Client: The target is phosphinothricin N-acetyltransferase from Enterobacterales: MEIFEADERHIMAIQQIYAWHVLNGTGSFETVPPDAAEIGERMRKIQQAGLPWFIAVSDGEVRGFCYLTPYRPRHAYRHTLEDSIYIDPGFQKRGVGSRLLNHVIRWAEQAGFRQLIANVGDSENQGLDCRTSRRRL

The starting minibinder is: QPPKFALVFVREGDKLRIRLYQAGPSGETLEPDPDTGLRKPAPDAELLGAWLIPADDEKALEKAWNASHDISARVIKEAAEAALQ

Co-folded model of the target and the binder:
């Protein structure tokens, strides 16, 4: 299994994984899955800010992805990032999440960040429900 | 109201410190630490797990990641069961 930085070729696969988690998971507060154009726009915005989107690939298929965002865009928090990780439901508990996490930790350290925060209990548990919070009104 | 969690990673020399927090009544897991420019646990957050692993030990990282998910899943299940009583 290899880790790569995402580009335009991966947007469809990323969207399919994210949409599954929006509809079935607890790791997103969205109630309607964004389409591929919206995912592409979000990815480009993060990458243009100098932050990464990573994908995990095995057997020629994207098995998971993650991206980093600033935890808060203020000077006092310039050393802290938030990590969002989403795994293909067929590949949960197979080390995909930890491989992405390990890569992101190395990247953040080389980039001079001192703290990483990940949300837990989202994409790897079918019984979890975060629908009590809505992202869009 | 579902439980809210944060998993926090900090590099400390050749070690990686990992801590899992659950939000208390405030609904916040973490708050600003102006002394460090980092995030610290909110005053009412509960520490549910703590790991200190070699920074380059991917197997230990996987174990900590899976354990953090197992812990949070149990808390969610218990909260859901309590809400039905």

Consultant: Every structure and outcome here is a computed prediction, not a measurement.

Client: The first trial makes binder edits L20R in strand 2, and S72N and I76G in the helix. The old residues only graze the target around V120 and G121. Would you estimate that this strengthens, weakens or preserves binding?

Consultant: Weakens it greatly, by this estimate. The binder shifts, and none of the new residues holds a contact. Glycine may destabilize the helix, though any of the edits could contribute.

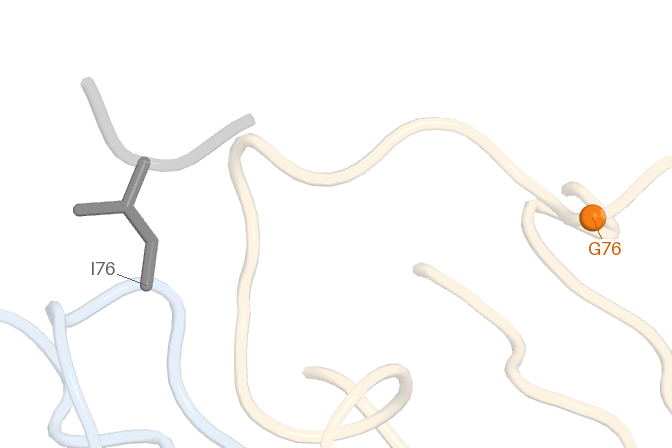
I76G, with the old binder laid onto the new pose: old side chains are gray, new ones orange and target residues blue, though none is close enough to draw here. Here and below, any dashes link polar atoms that lie close in one sampled model; the text goes by what most predictions agree on, which may be fewer bonds.

Client: Binder L16 and L20, in strand 2, rest on target I105 and brush V120 respectively, while helix residue W65 covers target L101. Would L16M, L20I and W65K tighten or loosen the grip?

Consultant: Loosen it sharply, the prediction says. K65 still meets target L101 and forms a salt bridge with E124. I20 reaches target V120, but binder L7 loses it, and M16 only skims target I105. The new charge pair probably cannot replace snug hydrophobic packing.

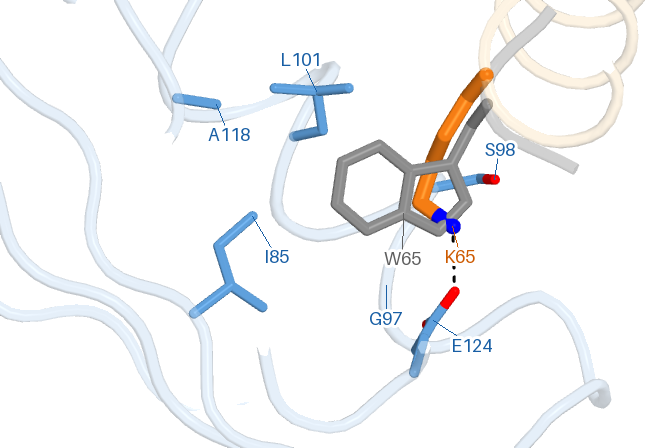
W65K among target I85, G97, S98, L101 and E124.

Client: Binder V10, in strand 1, grazes target R114 and Q115, and L20 grazes target V120. Helix residue E62 touches target S98 and hydrogen-bonds to the G95 backbone. With V10I, L20M and E62L, would binding suffer?

Consultant: Yes, predicted binding suffers. I10 settles against target Q115, while M20 has no stable partner. L62 keeps target S98, but its side chain cannot hydrogen-bond, which may explain the loss.

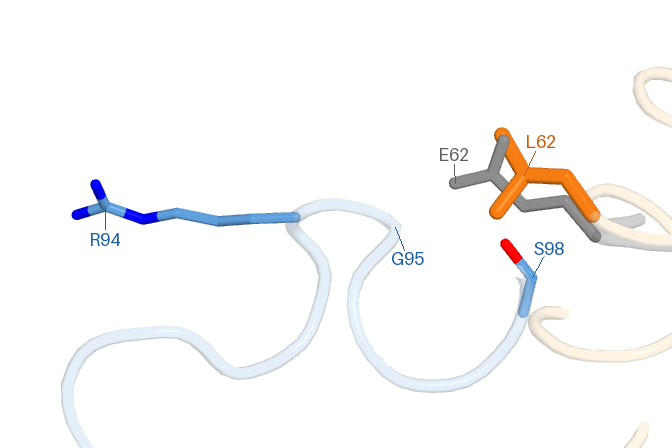
E62L beside target R94, G95 and S98.

Client: Binder L30, in strand 3, lies against target I117, and helix residue H69 brushes target V120. If L30M and H69W were the only differences from the running best, would binding remain the same?

Consultant: Yes, about the same, as modelled. M30 adds target Y71 and W69 meets target G121, without evident benefit. Neither edit is kept.

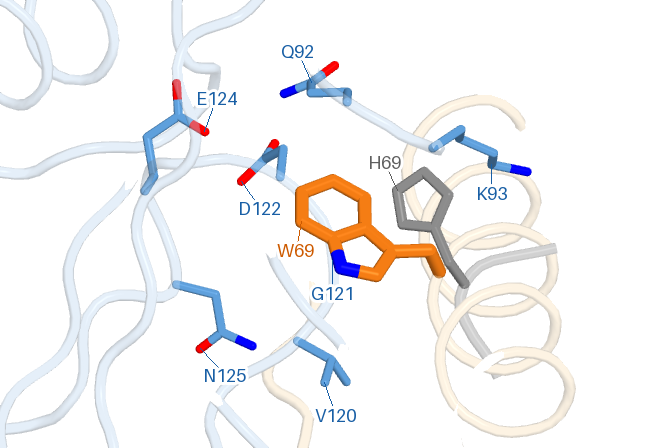
H69W near target K93, V120, G121 and E124.

Client: How do L20Q and I76V change affinity, given that those binder residues only skim target V120 and G121?

Consultant: They probably lower it, by the prediction. Q20 has no lasting contact, and V76 grazes target D122. Such faint contacts explain little; the binder's own fold may be affected.

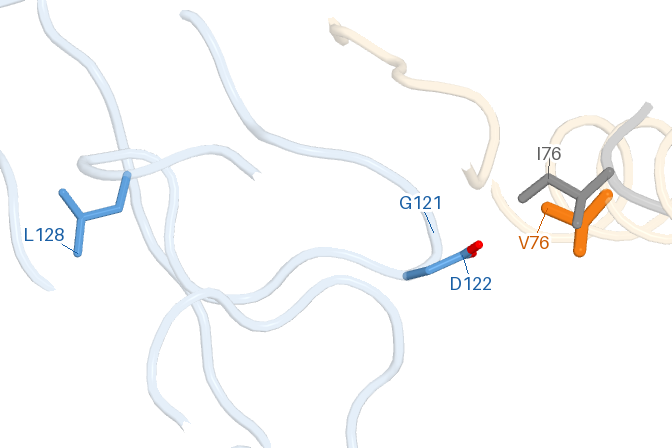
I76V near target G121, D122 and L128.

Client: Binder loop residue P2 has no regular partner, while L38, in strand 4, leans on target R114 and Q115. What is your estimate for P2Q with L38N: stronger, weaker or preserved binding?

Consultant: Weaker, by this estimate. Q2 reaches target T26, but N38 retains only target Q115. Leucine probably suits the nonpolar stretch of target R114 better.

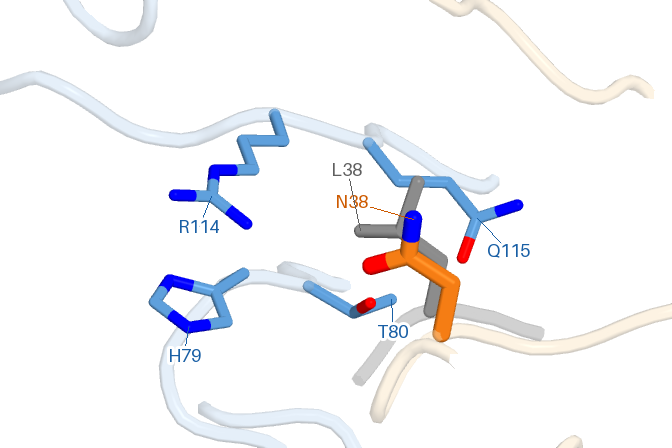
L38N beside target H79, T80, R114 and Q115.

Client: In the binder helix, E62 meets target G95 and S98, and W65 covers target L101. Would E62F and W65F tighten or loosen the grip?

Consultant: Loosen it, as computed. Both rings touch target S98 and F65 keeps target L101, but the hydrogen bond to G95 disappears and binder L61 loses target L101. Either loss could matter.

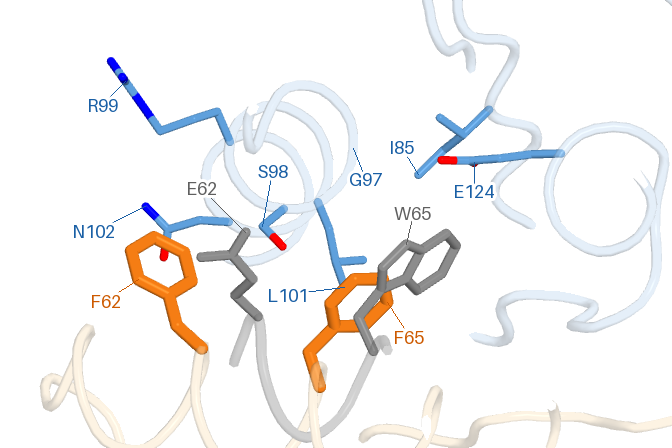
W65F and E62F with target G97, S98, L101 and N102.

Client: Binder Q1, at the chain's tip, has no steady contact, and P32, in strand 3, sits against target Y77. If Q1N and P32Y were made, would binding suffer?

Consultant: No, predicted binding actually improves, and both edits enter the running best. N1 stays free, while Y32 keeps target Y77. The aromatic ring plausibly offers a broader packing surface than proline, though its effect is not isolated.

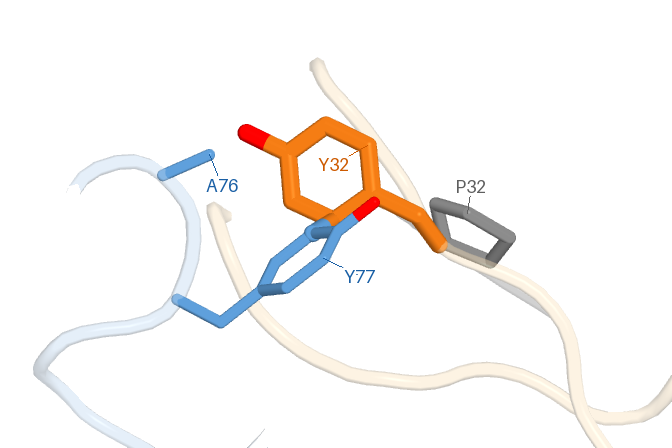
P32Y beside target A76 and Y77.

Client: Binder R39, in strand 4, touches target Y71 and I117, and its backbone bonds to Q115. In the helix, E58 touches target N102 and A73 has no partner. With R39M, E58F and A73G, would binding remain the same?

Consultant: No, it is predicted to increase greatly, and all three are carried forward. M39 keeps the backbone bond and nestles against target Y71 and Y77. F58 spreads over target S98, R99 and N102, while G73 makes no contact. Binder Y32 also gains target A76, and binder E62 hydrogen-bonds to target S98. Nonpolar side chains may suit these patches better than charged ones, but the credit cannot be divided.

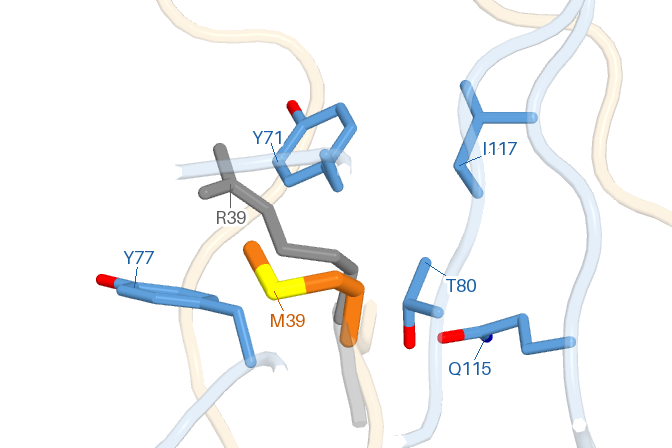
R39M among target Y71, Y77, Q115 and I117.

Client: Binder F9, in strand 1, presses on target L101, I105 and L116 and pairs with the L116 backbone. Binder L20 brushes target V120, and L30 covers target Y71 and I117. How do F9L, L20I and L30G change affinity?

Consultant: Expected affinity falls steeply, and no reliable bound arrangement emerges. Shrinking side chains at two hydrophobic patches is a plausible cause.

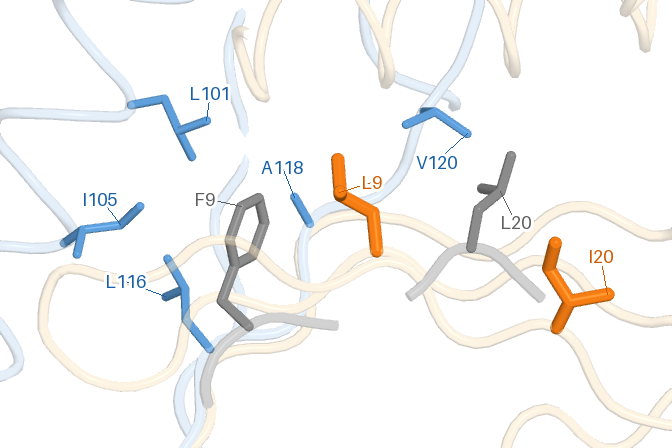
F9L and L20I laid onto the earlier design's pose, with target L101, I105, L116 and V120.

Client: Binder L38 leans on target R114 and Q115, and F58 spans target S98, R99 and N102. Do you estimate that L38S and F58H strengthen, weaken or preserve binding?

Consultant: Weaken it greatly, by this estimate. H58 hydrogen-bonds to target S98, but S38 hardly reaches its partners. The binder shifts, its V8 leaves target Q115, and its E62 loses the bond to target S98. Serine may be too small to brace strand 4.

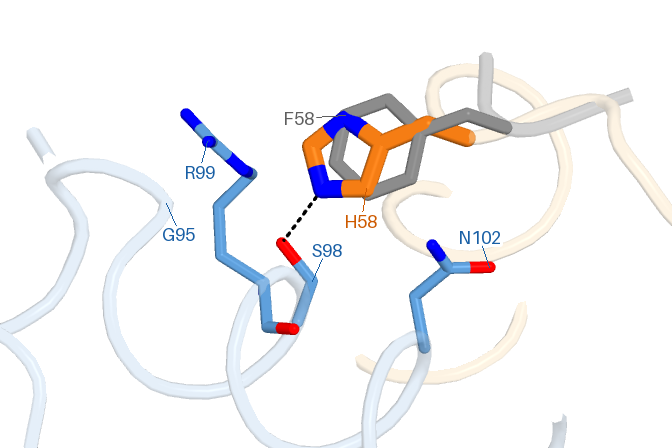
F58H beside target G95, S98, R99 and N102.

Client: Binder F5, in strand 1, rests on target V120, and L38 on target R114 and Q115. Would F5W and L38K tighten or loosen the grip?

Consultant: Loosen it severely in the prediction, which finds no convincing placement. Lysine beside positively charged target R114 could be unfavorable, though that is only an inference.

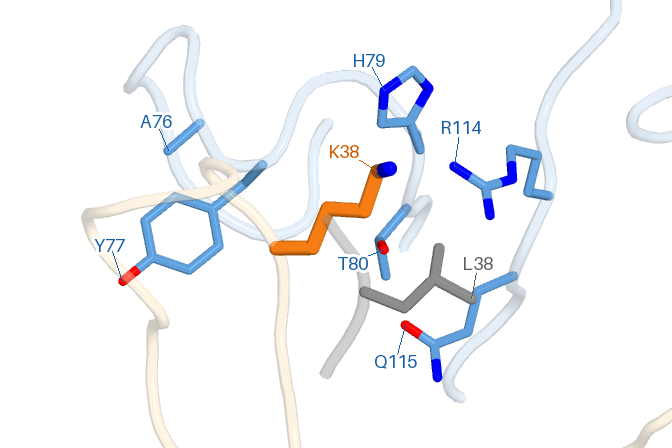
L38K laid onto the earlier design's pose, near target H79, R114 and Q115.

Client: Binder F9 contacts target L101, I105 and L116, M39 meets target Y71 and Y77, and helix residue L61 touches target L101, N102 and I105. With F9T, M39H and L61V, would binding suffer?

Consultant: Yes, modelled binding suffers badly. H39 preserves the old contacts. T9 keeps its backbone bond but packs only against target I105, which V61 no longer reaches. Binder F58 also loses target S98 and R99. The smaller residues probably underfill this hydrophobic patch, and a new salt bridge from binder E28 to target R72 does not compensate.

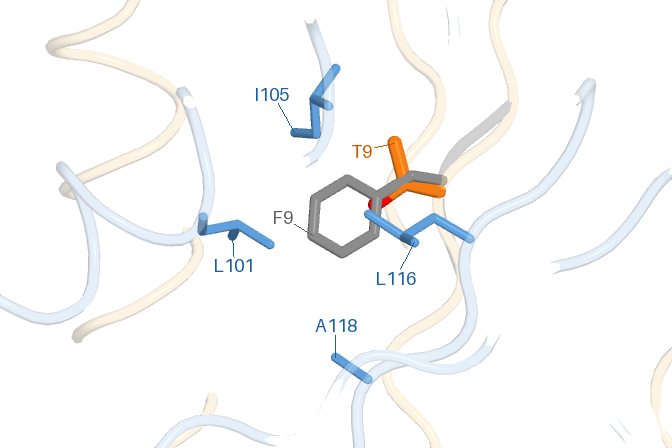
F9T among target L101, I105, L116 and A118.

Client: Binder F5 rests on target V120. In the helix, S68 grazes that same valine and N66 has no partner. Would F5K, N66S and S68K leave binding the same?

Consultant: No, computed binding decreases sharply. Both lysines touch target V120, K5 adding a backbone bond, while S66 stays free. The binder shifts, and its E62 and W65 lose hydrogen bonds to target S98 and E124. Two positive charges may sit poorly around a valine.

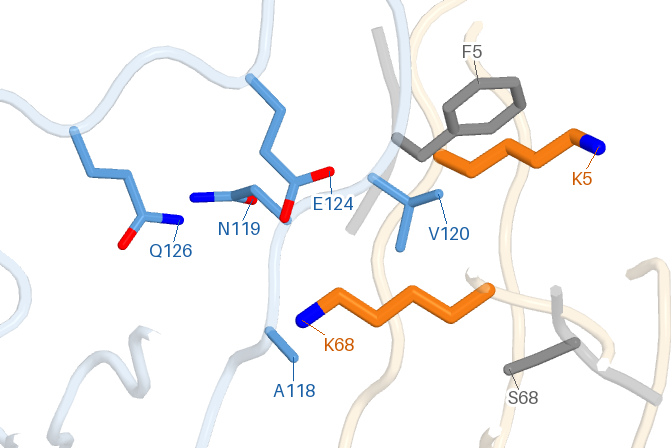
F5K and S68K near target N119, V120 and E124.

Client: How do F9L and M39W change affinity? Binder F9 sits on target L101, I105 and L116, and M39 on target Y71 and Y77.

Consultant: They probably lower it a great deal, as no dependable complex is predicted. Leucine may underfill its site, or tryptophan may crowd the tyrosines.

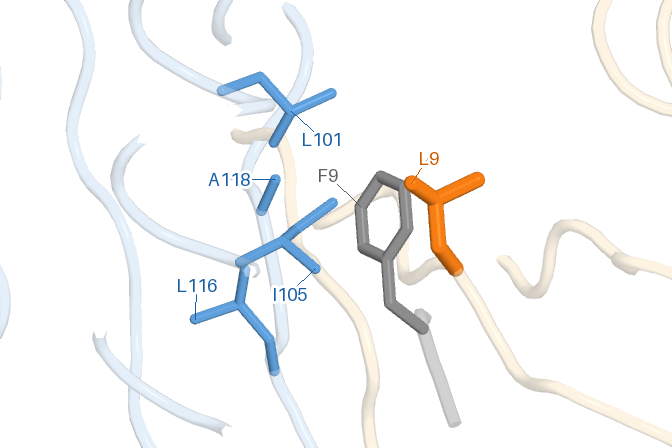
F9L laid onto the earlier design's pose, with target L101, I105 and L116.

Client: From those same contacts, would F9L with M39N strengthen, weaken or preserve binding?

Consultant: Weaken it greatly, by this estimate, again without a trustworthy placement. F9L fares poorly with different companions, which suggests the ring matters, although it never changes alone.

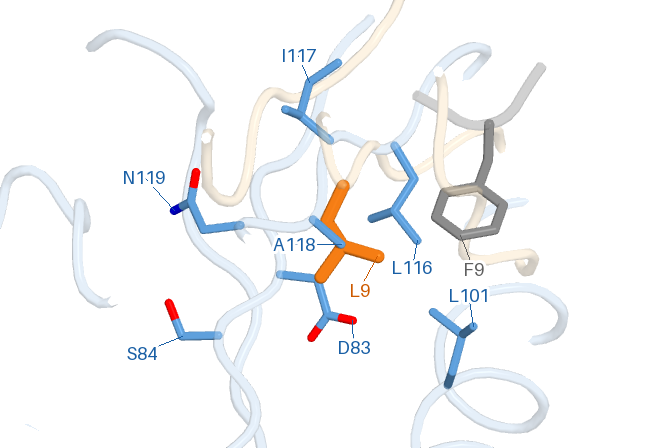
F9L laid onto the earlier design's pose, with target L101, L116, I117 and A118.

Client: Binder F5 rests on target V120, which binder L20 skims, and R11, in strand 1, forms a salt bridge with target E109. Would F5W, R11K and L20F tighten or loosen the grip?

Consultant: Neither, by the prediction, so the running best stands. K11 keeps the bridge, W5 covers target V120 and G121, and F20 meets target V120. Conserving charge and hydrophobic character seems sufficient. Tolerance of F5W here also points toward L38K as the earlier problem.

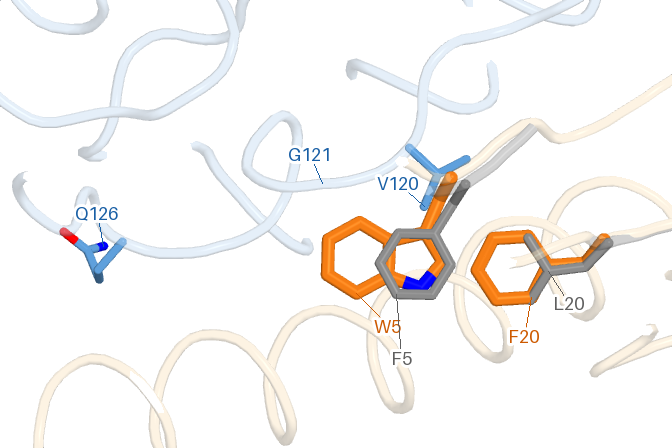
F5W and L20F beside target V120, G121 and Q126.

Client: Binder L7, in strand 1, pairs with the target A118 backbone and touches V120. L30 covers target Y71 and I117, and L61 meets target L101, N102 and I105. With L7F, L30Y and L61I, would binding suffer?

Consultant: Yes, predicted binding suffers heavily, with no credible docking. Larger rings or altered branching may disrupt a close fit, but the cause is unresolved.

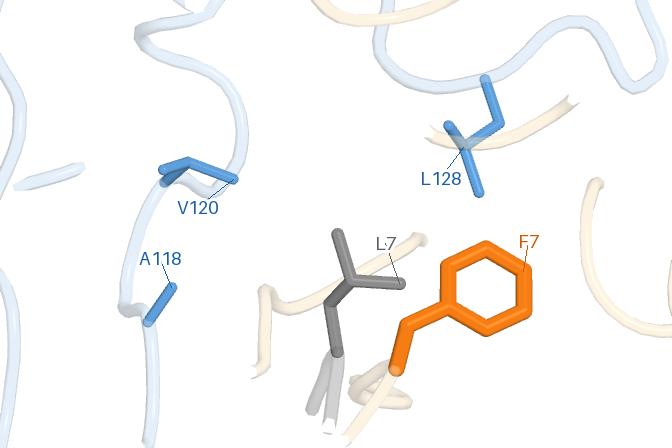
L7F near target A118, V120 and L128.

Client: Binder G37, in strand 4, brushes target A76 and H79, and H69 now lies against target V120 and E124. If G37V and H69R were the only differences, would binding remain the same?

Consultant: No, it is expected to drop greatly, and the binder's position becomes uncertain. Valine may not fit where glycine does, or arginine may disturb the helix face; no contacts are available to decide.

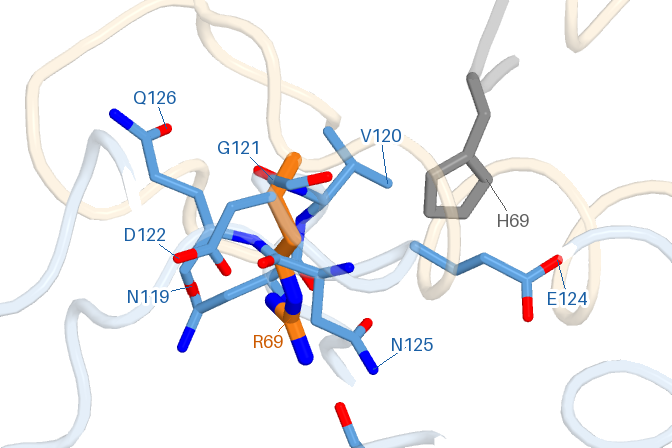
H69R laid onto the earlier design's pose, near target V120, G121, D122 and E124.

Client: Which design is best overall?

Consultant: The one carrying Q1N, P32Y, R39M, E58F and A73G, predicted to bind far better than the start: NPPKFALVFVREGDKLRIRLYQAGPSGETLEYDPDTGLMKPAPDAELLGAWLIPADDFKALEKAWNASHDISGRVIKEAAEAALQ

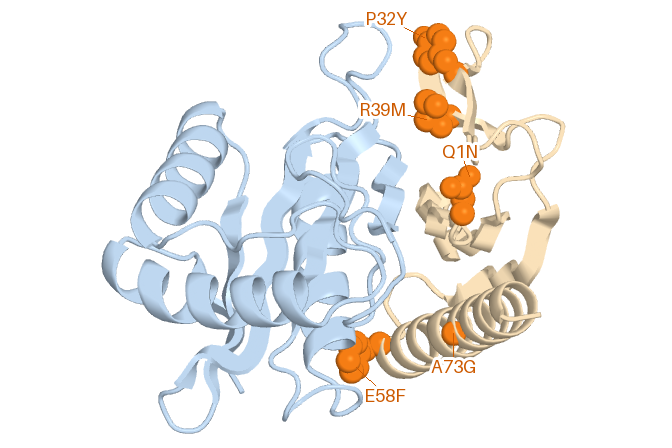
The final complex, with the target pale blue, the binder pale orange and side chains that differ from the start as orange spheres.

Client: What does this target want from a binder?

Consultant: The predictions favor a binder strand whose L7 and F9 pair with the backbone of target A118 and L116, with phenylalanine at 9 and leucine at 61 covering target L101 and I105. That strand also carries an aromatic residue at 5 for target V120 and a positive one at 11 for target E109.

Around target Y71, Y77 and I117, they favor binder L30, Y32 and M39, with L38 against target R114 and Q115. Along the helix, they favor F58 over target S98, R99 and N102, E62 hydrogen-bonding to target S98, and W65 covering target L101 while bonding to E124.

Since the edits come in groups, the cautions are inferences: avoid shrinking binder positions 9 and 61, making 20 or 38 polar, removing the hydrogen-bonding side chain at 62, or clustering lysines around target V120.